User: What is the target?

Model: It is a Cupin 2 conserved barrel domain-containing protein from Bacteroidota, possibly just one domain of it. Everything said here about binding, structures and outcomes alike, comes from computation rather than measurement.

User: The target sequence is: MINIKVKREKMNAVFTKHHLRGLPFDAVIHHFSEKDQHEHIHDHPFSFTTHILKGSYIERIYEIFENGTYKSSEHHRKEGTSHFVPANTIHEIIELPEGECFTVIRPSEWEKETYFYKFEDGKAFKRKWNLRKFRPIG

The starting binder, a nanobody numbered sequentially along its chain, is: QVQLQESGGGLVEAGGSLRLSCLGSGLDFDDYNMGWFRQAPGKEREFVASIRRLDGSTNYADSVKGRFTISRDNAKNTVYLQMSSLKPEDTAVYYCAGLTLLGHEVWGQGTQVTVSS

The predicted pose of the binder on its target:
């Protein structure tokens, strides 16, 4: 009998994670209840696969060029679908069409520290999540 | 209250070895992937090695693969980095770090490793 335990954490007002313990693999449920703010544009410490369990979300993914300029694209991640997210993916959730979304993710190995990003006047900036000052890229 | 404290850094000649230790307090190592990062002067902090909480599998940066070994002793709340065949390019402040699957990062203060040529 699998004995699954849930360790819950609210990451901010709009984002809650649930770690599923007792499985033979790591899994985390993400519950999004409102769209992210621009200050929450981020990359990831590991790559992972995301499975959309209920609801959907629209994300904006950023690509930053060597000169510090950038482009973005929007992707609708629909209920019942799955996709792989490389650790260096820079994104934010910009819309929850059904008002909320539940996903489960399965992380791989730790490969980088997490950065936060901002984009102003056509230029990209990053900071470590625990530092206050953004520095220009490029 | 969660703290990580590195030790074992110092000055060593090229080709030499050092063993870094990281003692955790106020945390349950079973909840953390553990790792080592390093930062040379004027450079961004970079990944060195990690060891997974679930199965103990390891990951290494290409620059250290075959020369460095990460290990953990959960009974002692300690993670280690055995460094061999050291090069001047390995000179950096080495940071012990922990990451939960919920994304919480805990960092030590760092220990200096200096490799002379």
């Amino acid at each position: 009998m699998i004995n699954i335990k849930v360790k819950r954490e609210k990451m901010n007002a709009v984002f809650t994670k649930h770690h599923l313990r007792g499985l033979p693999f790591d899994a985390v449920i993400h519950h999004f209840s409102e769209k992210d703010q621009h200050e929450h544009i981020h990359d990831h410490p590991f790559s992972f696969t995301t499975h959309i369990l209920k609801g959907s979300y629209i994300e904006r993914i950023y690509e930053i060029f060597e000169n510090g300029t950038y482009k973005s694209s929007e992707h609708h991640r629909k209920e019942g679908t799955s996709h792989f997210v490389p650790a260096n993916t820079i994104h934010e959730i910009i819309e929850l069409p059904e008002g909320e979304c539940f996903t489960v993710i399965r992380p791989s190995e730790w490969e980088k520290e997490t950065y936060f990003y901002k984009f102003e006047d056509g230029k990209a900036f990053k900071r470590k999540w625990n530092l206050r000052k953004f520095r220009p890229i490029g | 209250q969660v703290q990580l404290q590195e030790s074992g850094g110092g000055l060593v000649e090229a080709g030499g070895s050092l063993r870094l230790s990281c003692l955790g307090s106020g945390l349950d190592f079973d909840d953390y992937n553990m790792g080592w990062f390093r930062q040379a002067p004027g450079k961004e902090r970079e990944f060195v090695a990690s060891i997974r909480r679930l199965d103990g599998s390891t990951n290494y940066a290409d620059s250290v693969k075959g020369r460095f070994t990460i290990s953990r002793d959960n009974a002692k709340n300690t993670v280690y980095l055995q460094m061999s065949s050291l090069k001047p390019e390995d000179t950096a402040v080495y940071y012990c770090a922990g990451l939960t699957l919920l994304g919480h990062e805990v960092w030590g203060q760092g220990t200096q490793v200096t490799v002379s040529s």

Where does it sit?

Model: It is modelled on strands and loops around the target's Pro107 to Tyr115, with Phe25, Asp26, Pro45, Phe46 and Trp129 also in the site. Both its CDR loops and its framework make contact.

User: What happens with R53F and L101F in the binder?

Model: The pair is predicted to destabilize the complex greatly. Arg53 in CDR2 gives up a salt bridge to the target's Asp26, and Leu101 in CDR3 gives up its fit against His19, Asp26 and Pro107. No reliable pose emerges, so either lost charge or added bulk could be responsible.

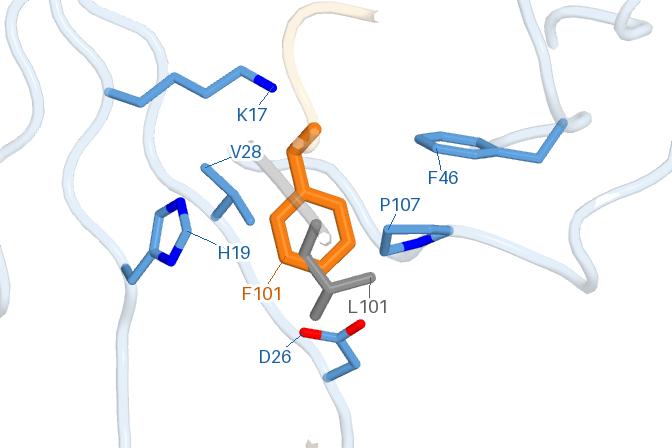
L101F, old side chain gray and new orange, with the target's His19, Asp26 and Pro107 in blue. Only one of the repeated predictions is pictured each time, with dashes for its possible hydrogen bonds; the text follows the consensus of the predictions, so the two can differ.

User: And N33S with E105Y?

Model: This variant is predicted to stabilize the complex and becomes the best design so far. Position 33 in CDR1 only grazes the target's Trp110 either way. In CDR3, Tyr105 keeps Glu105's hydrogen bonding to the target's Thr114 and lies against Trp110 and Trp129. Removing a negative charge beside the target's Glu113 plausibly helps, though the edits are not separated.

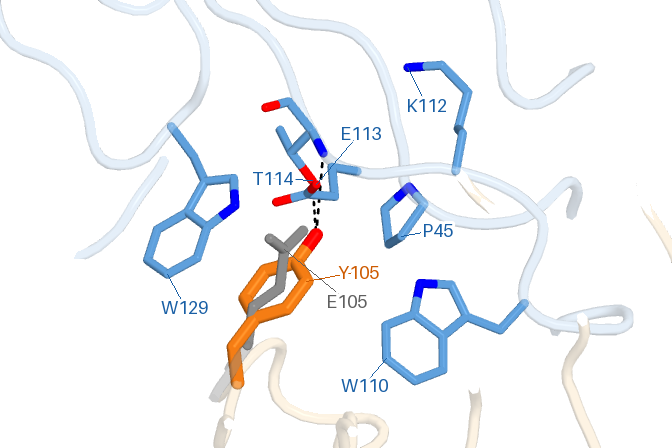
E105Y with the target's Trp110, Glu113, Thr114 and Trp129.

User: Building on that, S50L and L54F?

Model: Strong destabilization is predicted, with no dependable pose. In CDR2, Ser50 hydrogen-bonds to the target's Trp110 backbone, which a leucine side chain cannot do. Leu54 rests on the target's Phe25 and Asp26, where a ring may fit poorly.

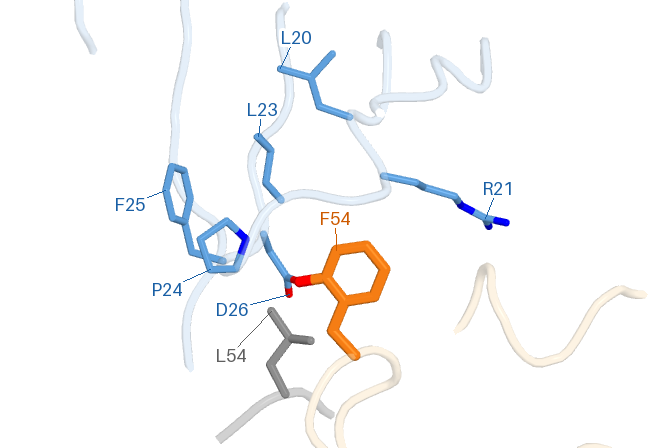
L54F near the target's Pro24, Phe25 and Asp26.

User: What about D31M and L99T?

Model: They are predicted to destabilize the complex severely, leaving its geometry uncertain. Methionine cannot keep CDR1 Asp31's salt bridge to the target's Arg21. Threonine is shorter and more polar than CDR3's Leu99, so it may cover the target's Pro45, Phe46 and Trp110 less well.

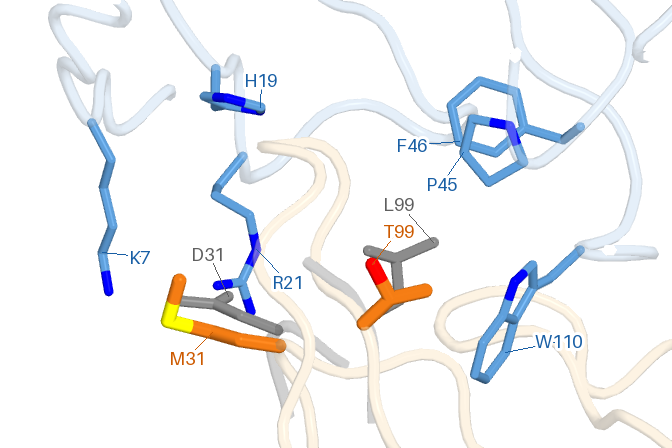
L99T and D31M with the target's Arg21, Pro45, Phe46 and Trp110.

User: S33Q together with N59R?

Model: These are predicted to stabilize the complex, and both carry forward. Gln33 reaches further than serine, touching the target's Trp110 and hydrogen-bonding to its backbone. In CDR2, Arg59 gives up asparagine's bond to that backbone but stays against the target's Glu109 and forms a salt bridge with Glu111. A positive charge seems suited to this acidic loop.

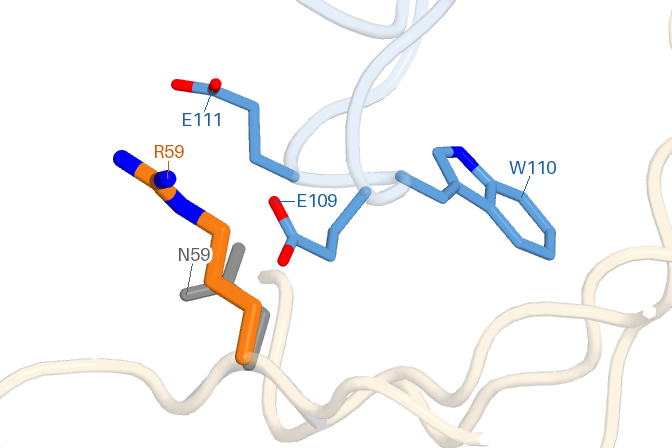
N59R beside the target's Glu109, Trp110 and Glu111.

User: How do S57G and L99M fare?

Model: Stabilization is predicted, making this the best design so far. Flexible Met99 covers the same hydrophobic target residues as leucine: Pro45, Phe46 and Trp110. Gly57 in CDR2 largely withdraws from the target's Glu109, while the binder's Arg52 switches its salt bridge from Asp26 to Glu109. Glycine may make room for that, but other contacts are lost and the source of the gain is unclear.

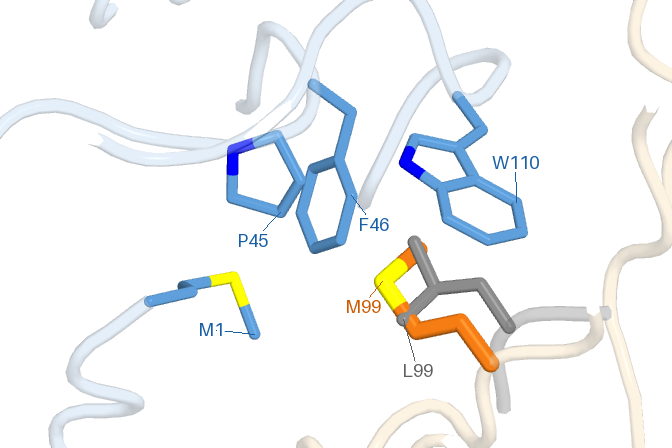
L99M with the target's Pro45, Phe46 and Trp110.

User: From there, L54R and T100D?

Model: The prediction is that they destabilize the complex, so neither is kept. Arg54 trades leucine's packing on the target's Pro24 and Phe25 for a hydrogen bond to Leu23's backbone and a salt bridge with Asp26. Position 100 in CDR3 has no lasting contact either way, so the contacts do not readily explain the loss.

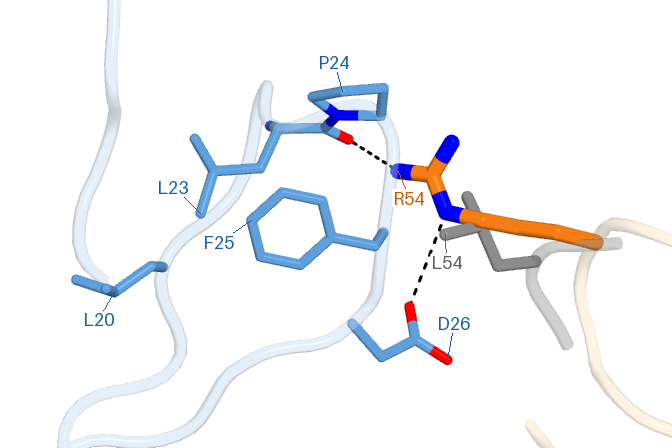
L54R near the target's Leu23, Pro24, Phe25 and Asp26.

User: G35V plus G103Y?

Model: This combination is predicted to destabilize the complex sharply. Val35 in CDR1 presses on the target's Trp110, which glycine only brushes. Tyr103 in CDR3 meets the target's Lys17, Pro45 and Phe46, where glycine has no stable contact. Added contact does not explain a loss, but the glycines may provide needed space or backbone freedom.

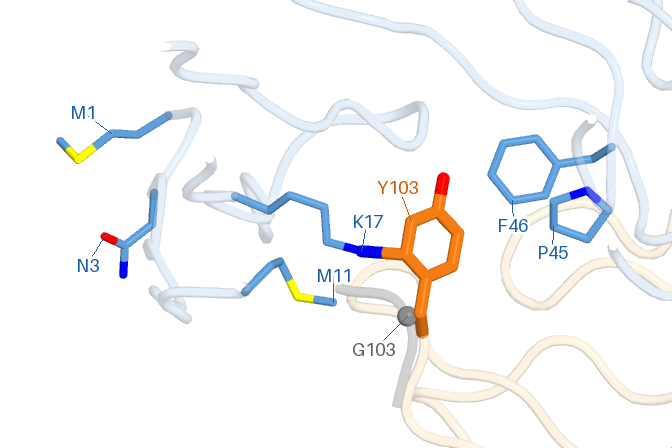
G103Y with the target's Lys17, Pro45 and Phe46.

User: What if G35K comes with L101M?

Model: A large destabilization is predicted, without a trustworthy pose. Lysine puts a long, charged chain next to the target's Trp110, possibly crowding it. Methionine may also disturb the fit that Leu101 now has against the target's Asp26, Val28 and Pro107.

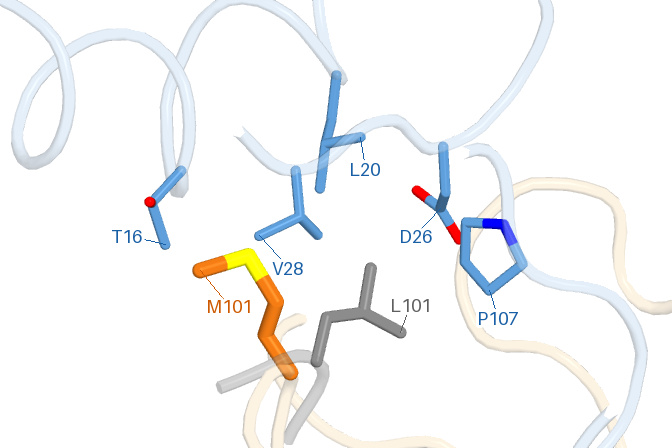
L101M, laid onto the earlier design's pose, with the target's Asp26, Val28 and Pro107.

User: And L54R paired with D55G?

Model: Predicted stability is essentially unchanged, and the best design so far stays. Arg54 leaves the target's Pro24 and Phe25 and just skims Leu23, while neighbouring position 55 makes no steady contact before or after. The binder's Arg52 regains its bridge to Asp26, perhaps compensating. Arginine at 54 therefore seems tolerable in some settings.

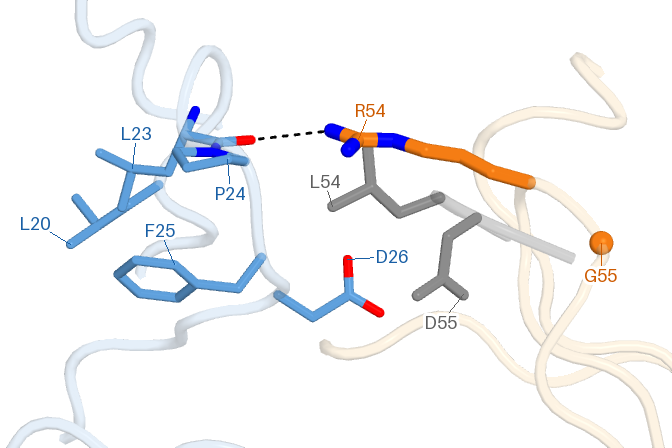
L54R and D55G near the target's Leu23, Pro24 and Phe25.

User: How about R53K and L101M?

Model: Together they are predicted to destabilize the complex markedly. Lys53 keeps the salt bridge to the target's Asp26 but loses arginine's packing there. Met101 leaves the target's Asp26, Val28 and Pro107, making a backbone hydrogen bond to Lys17 instead. This suggests that shape matters even when charge and hydrophobicity are preserved.

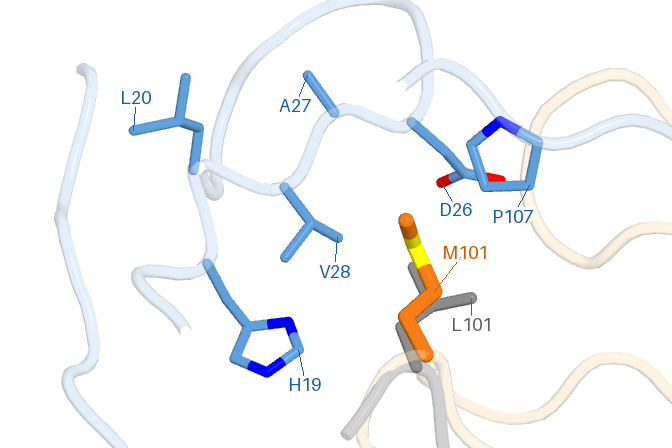
L101M with the target's Asp26, Val28 and Pro107.

User: G35H with R52P?

Model: The variant is predicted to destabilize the complex heavily, and no clear pose results. Histidine brings bulk beside the target's Trp110. Proline removes Arg52's salt bridge to the target's Glu109 and may distort CDR2.

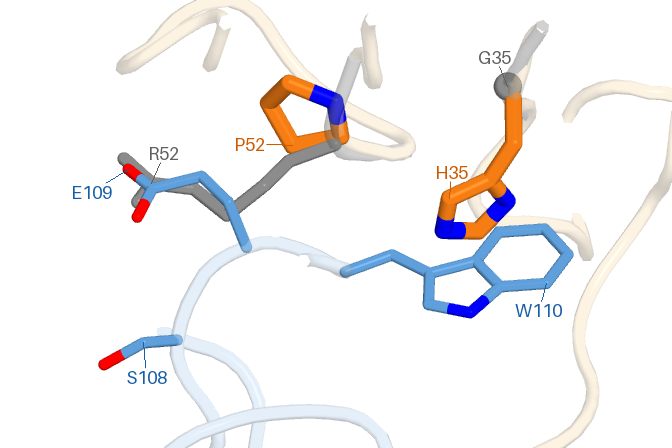
R52P and G35H, laid onto the earlier design's pose, with the target's Ser108, Glu109 and Trp110.

User: What do R53T and Y105P do?

Model: They are predicted to destabilize the complex substantially, with no credible pose. Threonine cannot form Arg53's salt bridge with the target's Asp26. Proline removes the Tyr105 ring from the target's Trp110 and constrains CDR3's backbone. Either could account for the result.

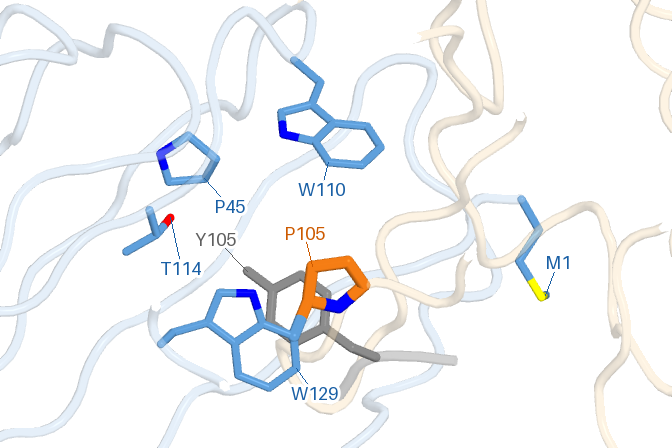
Y105P near the target's Trp110, Thr114 and Trp129.

User: G35R and G103K?

Model: Major destabilization is predicted, and the binder's placement is unresolved. Both glycines, one near the target's Trp110 and one without a steady partner, become long, positive residues. Crowding or altered loop shape is a plausible cause.

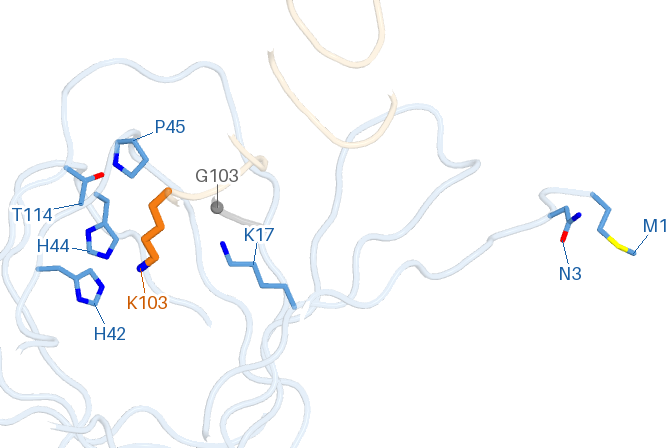
G103K near the target's Lys17, His44 and Pro45.

User: And L101I with Y105W?

Model: These are predicted to destabilize the complex greatly, with no reliable pose. Isoleucine branches closer to the backbone than leucine, perhaps spoiling the fit on the target's Val28 and Pro107. Tryptophan may be too large for Tyr105's place against the target's Trp110.

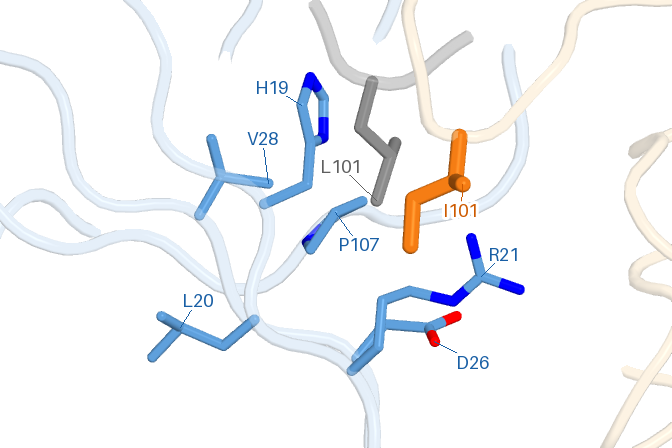
L101I with the target's Asp26, Val28 and Pro107.

User: Which design comes out best overall?

Model: The one carrying N33Q (by way of serine), S57G, N59R, L99M and E105Y. It has a confidently modelled interface and is predicted to stabilize the complex greatly relative to the start.

Its sequence is: QVQLQESGGGLVEAGGSLRLSCLGSGLDFDDYQMGWFRQAPGKEREFVASIRRLDGGTRYADSVKGRFTISRDNAKNTVYLQMSSLKPEDTAVYYCAGMTLLGHYVWGQGTQVTVSS

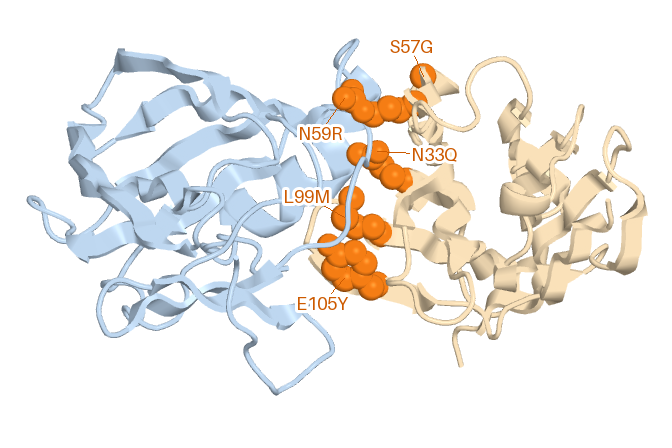
The whole final complex, target pale blue and binder pale orange, with side chains that differ from the start as orange spheres.

User: So what does this target want from a binder?

Model: The predictions favor surrounding the target's Trp110 with hydrophobic and aromatic side chains, here the binder's Phe37, Phe47, Ala97, Met99 and Tyr105, while Gln33 and Ser50 hydrogen-bond to its backbone. They favor arginines opposite the target's acids: binder Arg45 at Glu113, Arg52 and Arg59 around Glu109 and Glu111, and Arg53 at Asp26. Leucine at binder position 101 appears to suit the target's Val28 and Pro107.

They disfavor enlarging the binder's Gly35 or Gly103, replacing Arg53 or Leu101, and putting proline at 52 or 105. Since every edit comes paired with another, these preferences remain inferences.